# Editing an antibody Fv against an AlpA family regulator

The target is an AlpA family transcriptional regulator from Rhodanobacteraceae.

Target sequence: MTACTEATVGTPAHDRIVSFPELKKDWGIRFSRVHLARLEKAGRFPRRLCLGHGTVGWLTSELAQYLASHAAARSEVAV

Starting Fv, with each chain numbered sequentially: VH: EVQLVESGGGLVQPGGSLRLSCAASGFNVGNYMISWVRQAPGKGLEWVASIVLYINRIDYADSVKGRFTISADTSKNTAYLQMNSLRAEDTAVYYCAREDPELQADDLWGQGTLVTVSS VL: DIQMTQSPSSLSASVGDRVTITCRASQDIYSNLAWYQQKPGKAPKLLIYSASSLYSGVPSRFSGSGSGTDFTLTISSLQPEDFATYYCQQGAAIPFTFGQGTKVEIK

All structures and binding outcomes here are computed predictions, with no measured affinities behind them.

## VL G91I

VL G91I is disfavored by the calculation. The backbone at this CDR-L3 position still hydrogen-bonds to target R44, and the new side chain adds no contact, while VH Y32 loses touch with target V77. A branched residue may be awkward where glycine leaves room and flexibility. The starting Fv remains the working design.

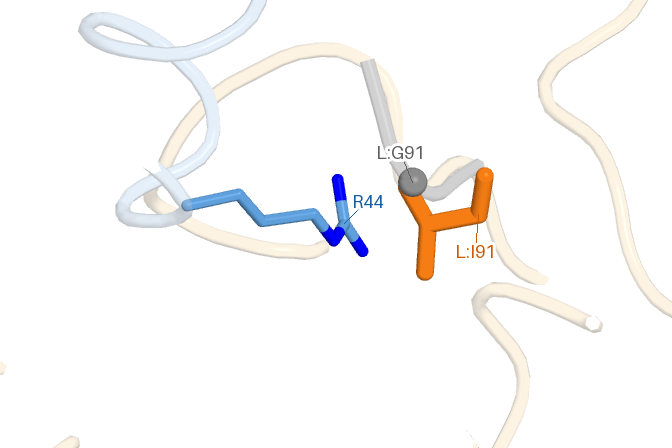
VL G91I beside target R44, with the old side chain gray, the new one orange and target residues blue. The close-ups each come from a single predicted structure, whose polar contacts are dashed; the text follows the consensus of the predictions, so the two can differ.

## VL I94T

VL I94T is predicted to be neutral and is not kept. Like isoleucine, threonine lies against target A42 and preserves the backbone-to-backbone hydrogen bond with target K41. That bond needs no particular side chain, which probably explains the tolerance.

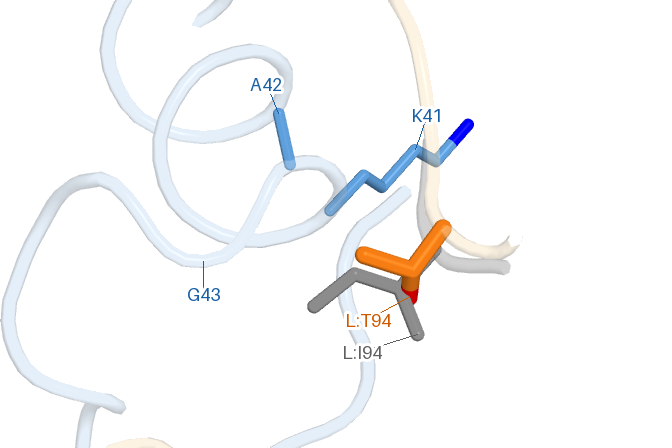
VL I94T with target K41, A42 and G43.

## VH F27M + N31L + L53Y

Predicted affinity hardly moves with VH F27M + N31L + L53Y. VH L31 trades asparagine's hydrogen bond to target S69 for broader packing along target S69, A72, A73 and E76, while VH M27 and Y53 contribute little directly. Elsewhere, VH Y54 and Q104 gain hydrogen bonds, VH N28 loses one and VH Y32 loses packing. The changes may simply cancel, and the working design stands.

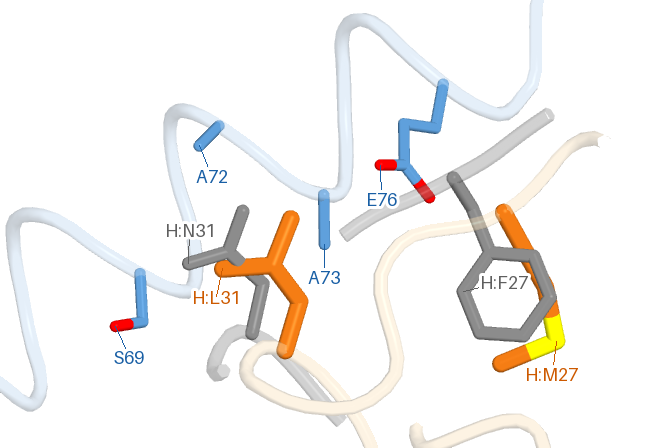
VH N31L and F27M with target S69, A72, A73 and E76.

## VH I55V

The calculation favors VH I55V. In CDR-H2, isoleucine rests against target R44, F45, P46 and Y66. Valine keeps the hydrophobic contacts with F45, P46 and Y66 but lets go of R44, which now hydrogen-bonds to VH Q104. The shorter side chain plausibly fills the patch without crowding the arginine. This variant becomes the working design.

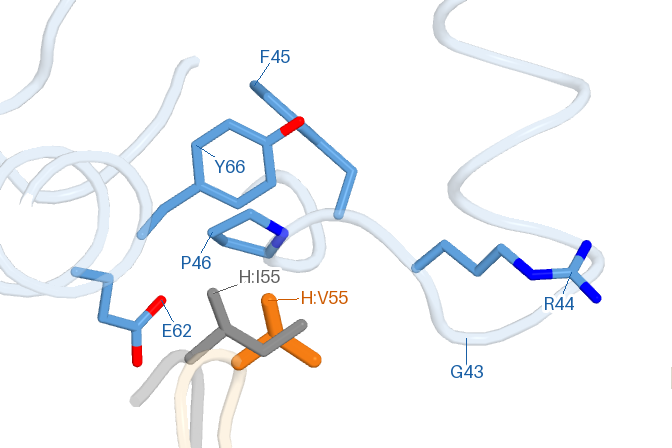
VH I55V among target R44, F45, P46 and Y66.

## VH Y54F + P101K + Q104Y

With VH Y54F + P101K + Q104Y, predicted affinity rises. VH F54 stays against target Y66 and S69, gives up H70 and makes a backbone hydrogen bond to Q65. In CDR-H3, where proline only leaned on target H70, VH K101 also reaches A73 and hydrogen-bonds to S69. VH Y104 exchanges glutamine's hydrogen bond with target R44 for packing that spans R44 and L39.

Long and aromatic side chains seem to suit this helical surface, though the gain cannot be assigned to any one edit. All three are carried forward.

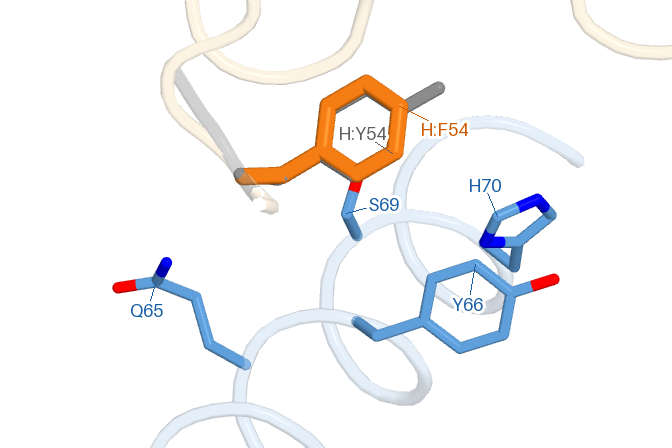
VH Y54F with target Q65, Y66, S69 and H70.

## VH M33K + F54Y + K101Q

VH M33K + F54Y + K101Q is predicted to be harmful. Locally the last two edits look reasonable: VH Y54 regains target H70, and VH Q101 hydrogen-bonds to target S69 and H70. VH K33, however, puts a positive charge near target R44, where methionine was uncharged. Repulsion is a plausible cause, but VH N31, Y32 and L108 also lose contacts. None of the edits is kept.

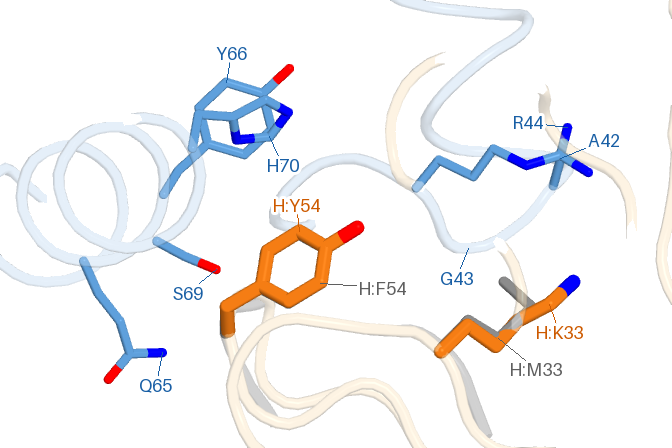
VH F54Y and M33K with target R44, Q65, Y66, S69 and H70.

## VH K101E + VL G91M

Predicted affinity falls sharply with VH K101E + VL G91M. Glutamate hydrogen-bonds to target H70 but lacks lysine's contacts with S69 and A73, and CDR-H1 loses the bonds from VH N28 to target E76 and from the VH N31 backbone to S69. VL M91, like isoleucine earlier, offers only the existing backbone bond to target R44. Either edit could be responsible, and both are dropped.

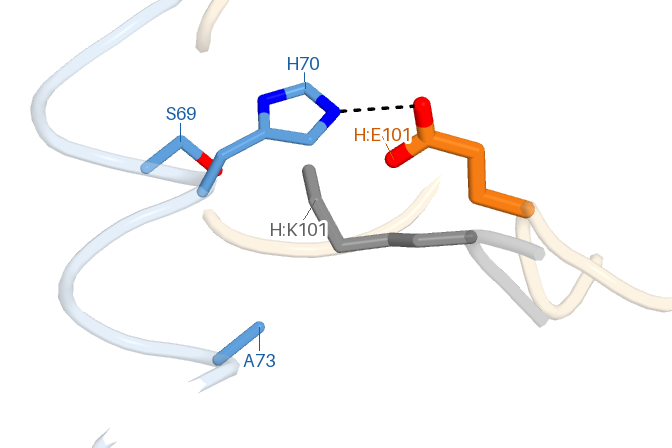
VH K101E with target S69, H70 and A73.

## VH V55I + Y104E

VH V55I + Y104E is disfavored by the calculation and set aside. VH E104 forms a salt bridge with target R44 but loses tyrosine's contact with L39. VH I55 again presses against target R44, and VH L53 and N56 lose their hydrogen bonds to target Q65. Since isoleucine already fared worse than valine, the glutamate's own effect is unclear; the salt bridge is not enough to rescue the pair.

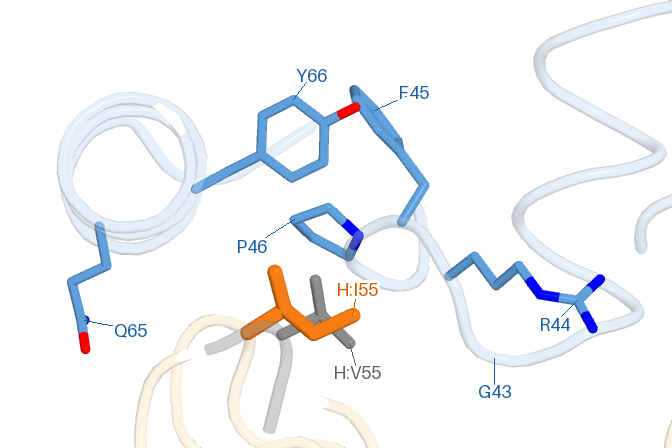
VH V55I with target R44, F45, P46, Q65 and Y66.

## VH N31Y + D107G + L108F

VH N31Y + D107G + L108F is predicted to be strongly deleterious. VH Y31 lies along target S69 and A72 without the hydrogen bonds that asparagine made to S69 and E76, and VH N28 loses its bonds to E76 too. Neither VH G107 nor F108 holds on to target V79. The variant appears to loosen the grip on the target's C-terminal loop from both CDR-H1 and CDR-H3, and it is not adopted.

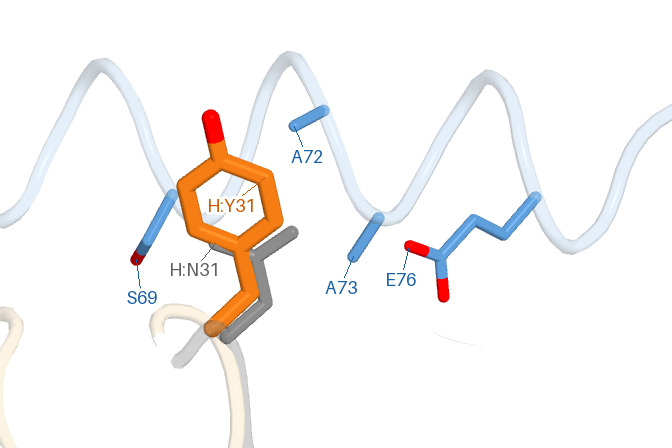
VH N31Y with target S69, A72, A73 and E76.

## VH F54H + L108F

For VH F54H + L108F, predicted affinity falls. VH H54 keeps the backbone bond to target Q65 and the contact with S69, but its smaller, more polar ring no longer meets Y66. VH F108 again misses target V79, which leucine reaches. Each edit sheds a hydrophobic contact, so both may contribute. The working design is unchanged.

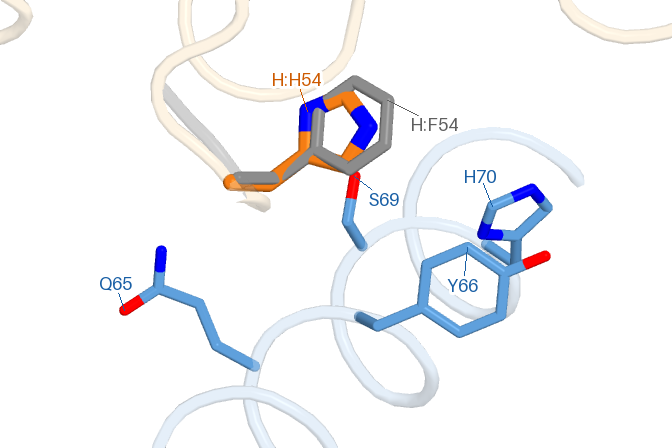
VH F54H with target Q65, Y66, S69 and H70.

## VH G26T

VH G26T is predicted to be harmless, though no improvement, so glycine stays. At this edge of CDR-H1, glycine only grazes target V77 and threonine only grazes E76. The position is probably too peripheral for a small side chain to matter.

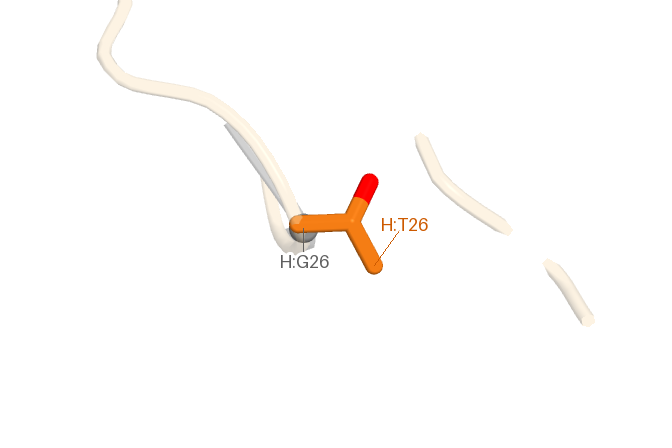
VH G26T, with no target residue close enough to be drawn.

## VH K101H

The calculation disfavors VH K101H. Histidine still lies against target H70 and A73 but loses the hydrogen bond to S69, as does the backbone of VH N31. As a lone edit, this points to lysine itself, whose flexible reach and terminal amine likely suit the helix better than a compact ring. Lysine is retained.

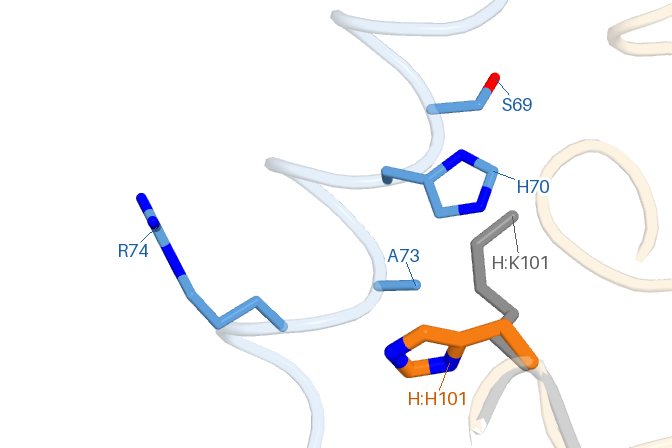
VH K101H with target S69, H70, A73 and R74.

## VL Y55V

VL Y55V leaves predicted affinity essentially unchanged. The CDR-L2 tyrosine merely brushes target V79, so little seems to be lost when valine falls short of the target. The edit is not carried forward.

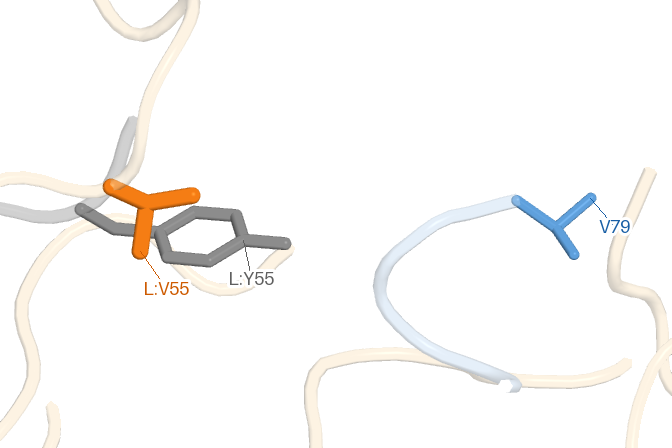
VL Y55V near target V79.

## VH V52A + VL I94W

VH V52A + VL I94W is predicted to be beneficial. Tryptophan preserves the backbone bond to target K41 and extends the packing from A42 to G43, whose lack of a side chain lets a broad ring come close. VH A52, like valine, is only marginally near target G43, but VH M33 now settles against that glycine. The pair comes out ahead despite losing the salt bridge between VH D59 and target R47.

Better coverage of G43 is a reasonable explanation, although the edits are not tested separately. Both enter the working design.

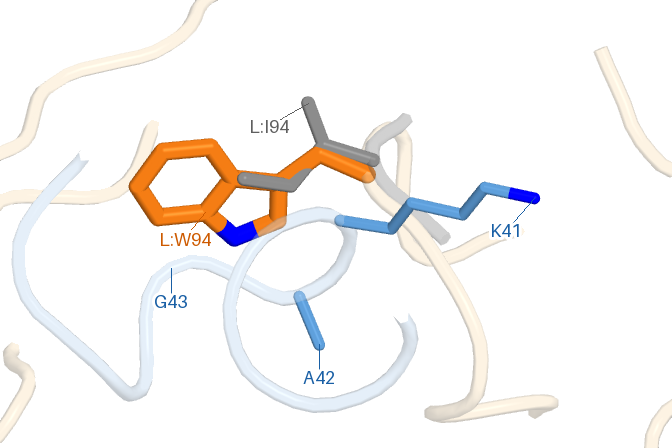
VL I94W with target K41, A42 and G43.

## VH F27Y + Y32R + F54H

Predicted affinity falls with VH F27Y + Y32R + F54H. VH Y27 contacts target E76 much as phenylalanine does. VH R32 makes a salt bridge to E76, but at the expense of tyrosine's packing against A73 and E76, and VH N28 loses its bonds to that glutamate. VH H54 again misses target Y66 and this time loses the Q65 bond too. Charge pairing apparently cannot cover these losses, and the variant is dropped.

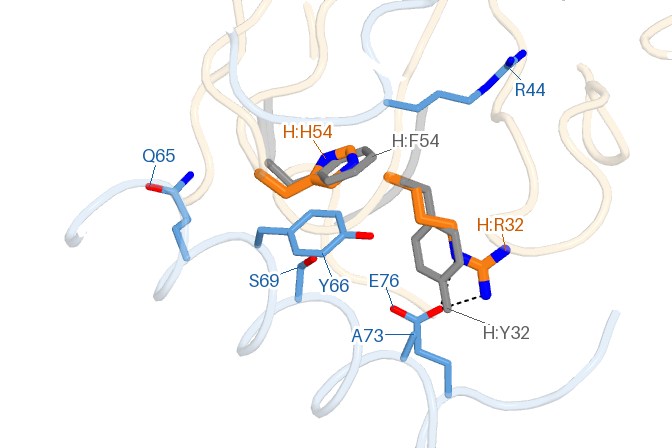
VH F54H and Y32R with target Q65, Y66, S69, A73 and E76.

## VH G26S + R57Y + VL Y55R

VH G26S + R57Y + VL Y55R is strongly disfavored, and the calculation cannot place this Fv reliably on the target, so its contacts are unknown. In the working design, VH R57 hydrogen-bonds to the backbone of target E40 and F45 and lies against G43 and R47, despite sharing R47's charge. Its loss is the likeliest cause, since the other two positions are peripheral and tolerated earlier edits, but this remains an inference. Nothing is kept.

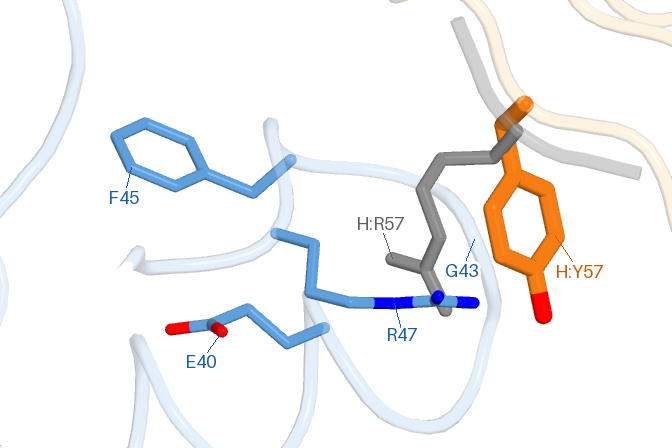
VH R57Y, laid onto the earlier design's pose, with target E40, G43, F45 and R47.

## VH N56S + VL Y30T + A92P

VH N56S + VL Y30T + A92P is predicted to be very harmful. VH S56 no longer makes asparagine's hydrogen bonds to target E62 and Q65, and VL T30 loses tyrosine's packing against target R38; both are probably too short. VL P92 stays as loosely associated with the target as alanine, though it could strain CDR-L3. The shares cannot be separated, and the working design stands.

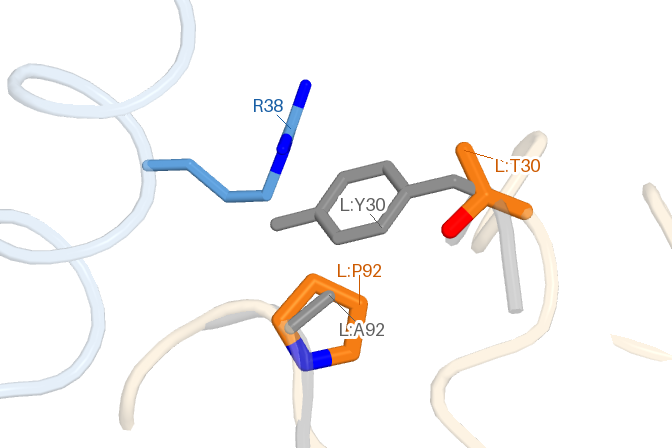
VL A92P and Y30T near target R38.

## The final design

The best design carries VH V52A + Y54F + I55V + P101K + Q104Y and VL I94W. The calculation favors it over the start by a large margin and models its interface with confidence.

Final Fv: VH: EVQLVESGGGLVQPGGSLRLSCAASGFNVGNYMISWVRQAPGKGLEWVASIALFVNRIDYADSVKGRFTISADTSKNTAYLQMNSLRAEDTAVYYCAREDKELYADDLWGQGTLVTVSS VL: DIQMTQSPSSLSASVGDRVTITCRASQDIYSNLAWYQQKPGKAPKLLIYSASSLYSGVPSRFSGSGSGTDFTLTISSLQPEDFATYYCQQGAAWPFTFGQGTKVEIK

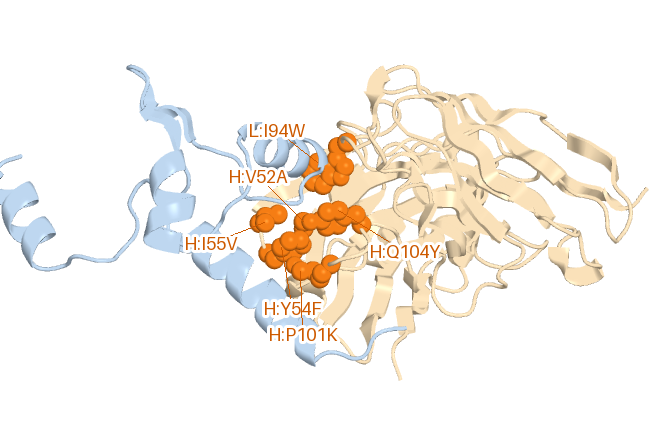
The whole final complex, with the target pale blue, the binder pale orange and side chains that differ from the start as orange spheres.

## What the target wants from a binder

Around target R38 to R47, the predictions favor close packing and bonds to the backbone. VL Y30 covers R38, VL W94 covers A42 and G43, VH Y104 spans L39 and R44, and a compact VH V55 fits against F45 and P46. Arginine at VH 57 bonds to the target's main chain, while target R44 pairs with VH E99 and the backbone of VL G91.

Along the helix from target E62 to A73, they favor asparagine at VH 56 for hydrogen bonding, phenylalanine at VH 54 against Y66, and lysine at VH 101 reaching S69. In the C-terminal loop, target E76 takes hydrogen bonds from VH N28, N31 and Y32, and V79 meets VH L108.

The predictions argue against bulk at VL 91, isoleucine at VH 55 and histidine at VH 101. Less certainly, because the edits come in groups, they discourage positive charge at VH 33, histidine at VH 54, replacing VH R57, shortening VH N56 or VL Y30, and trading aromatic packing for a salt bridge.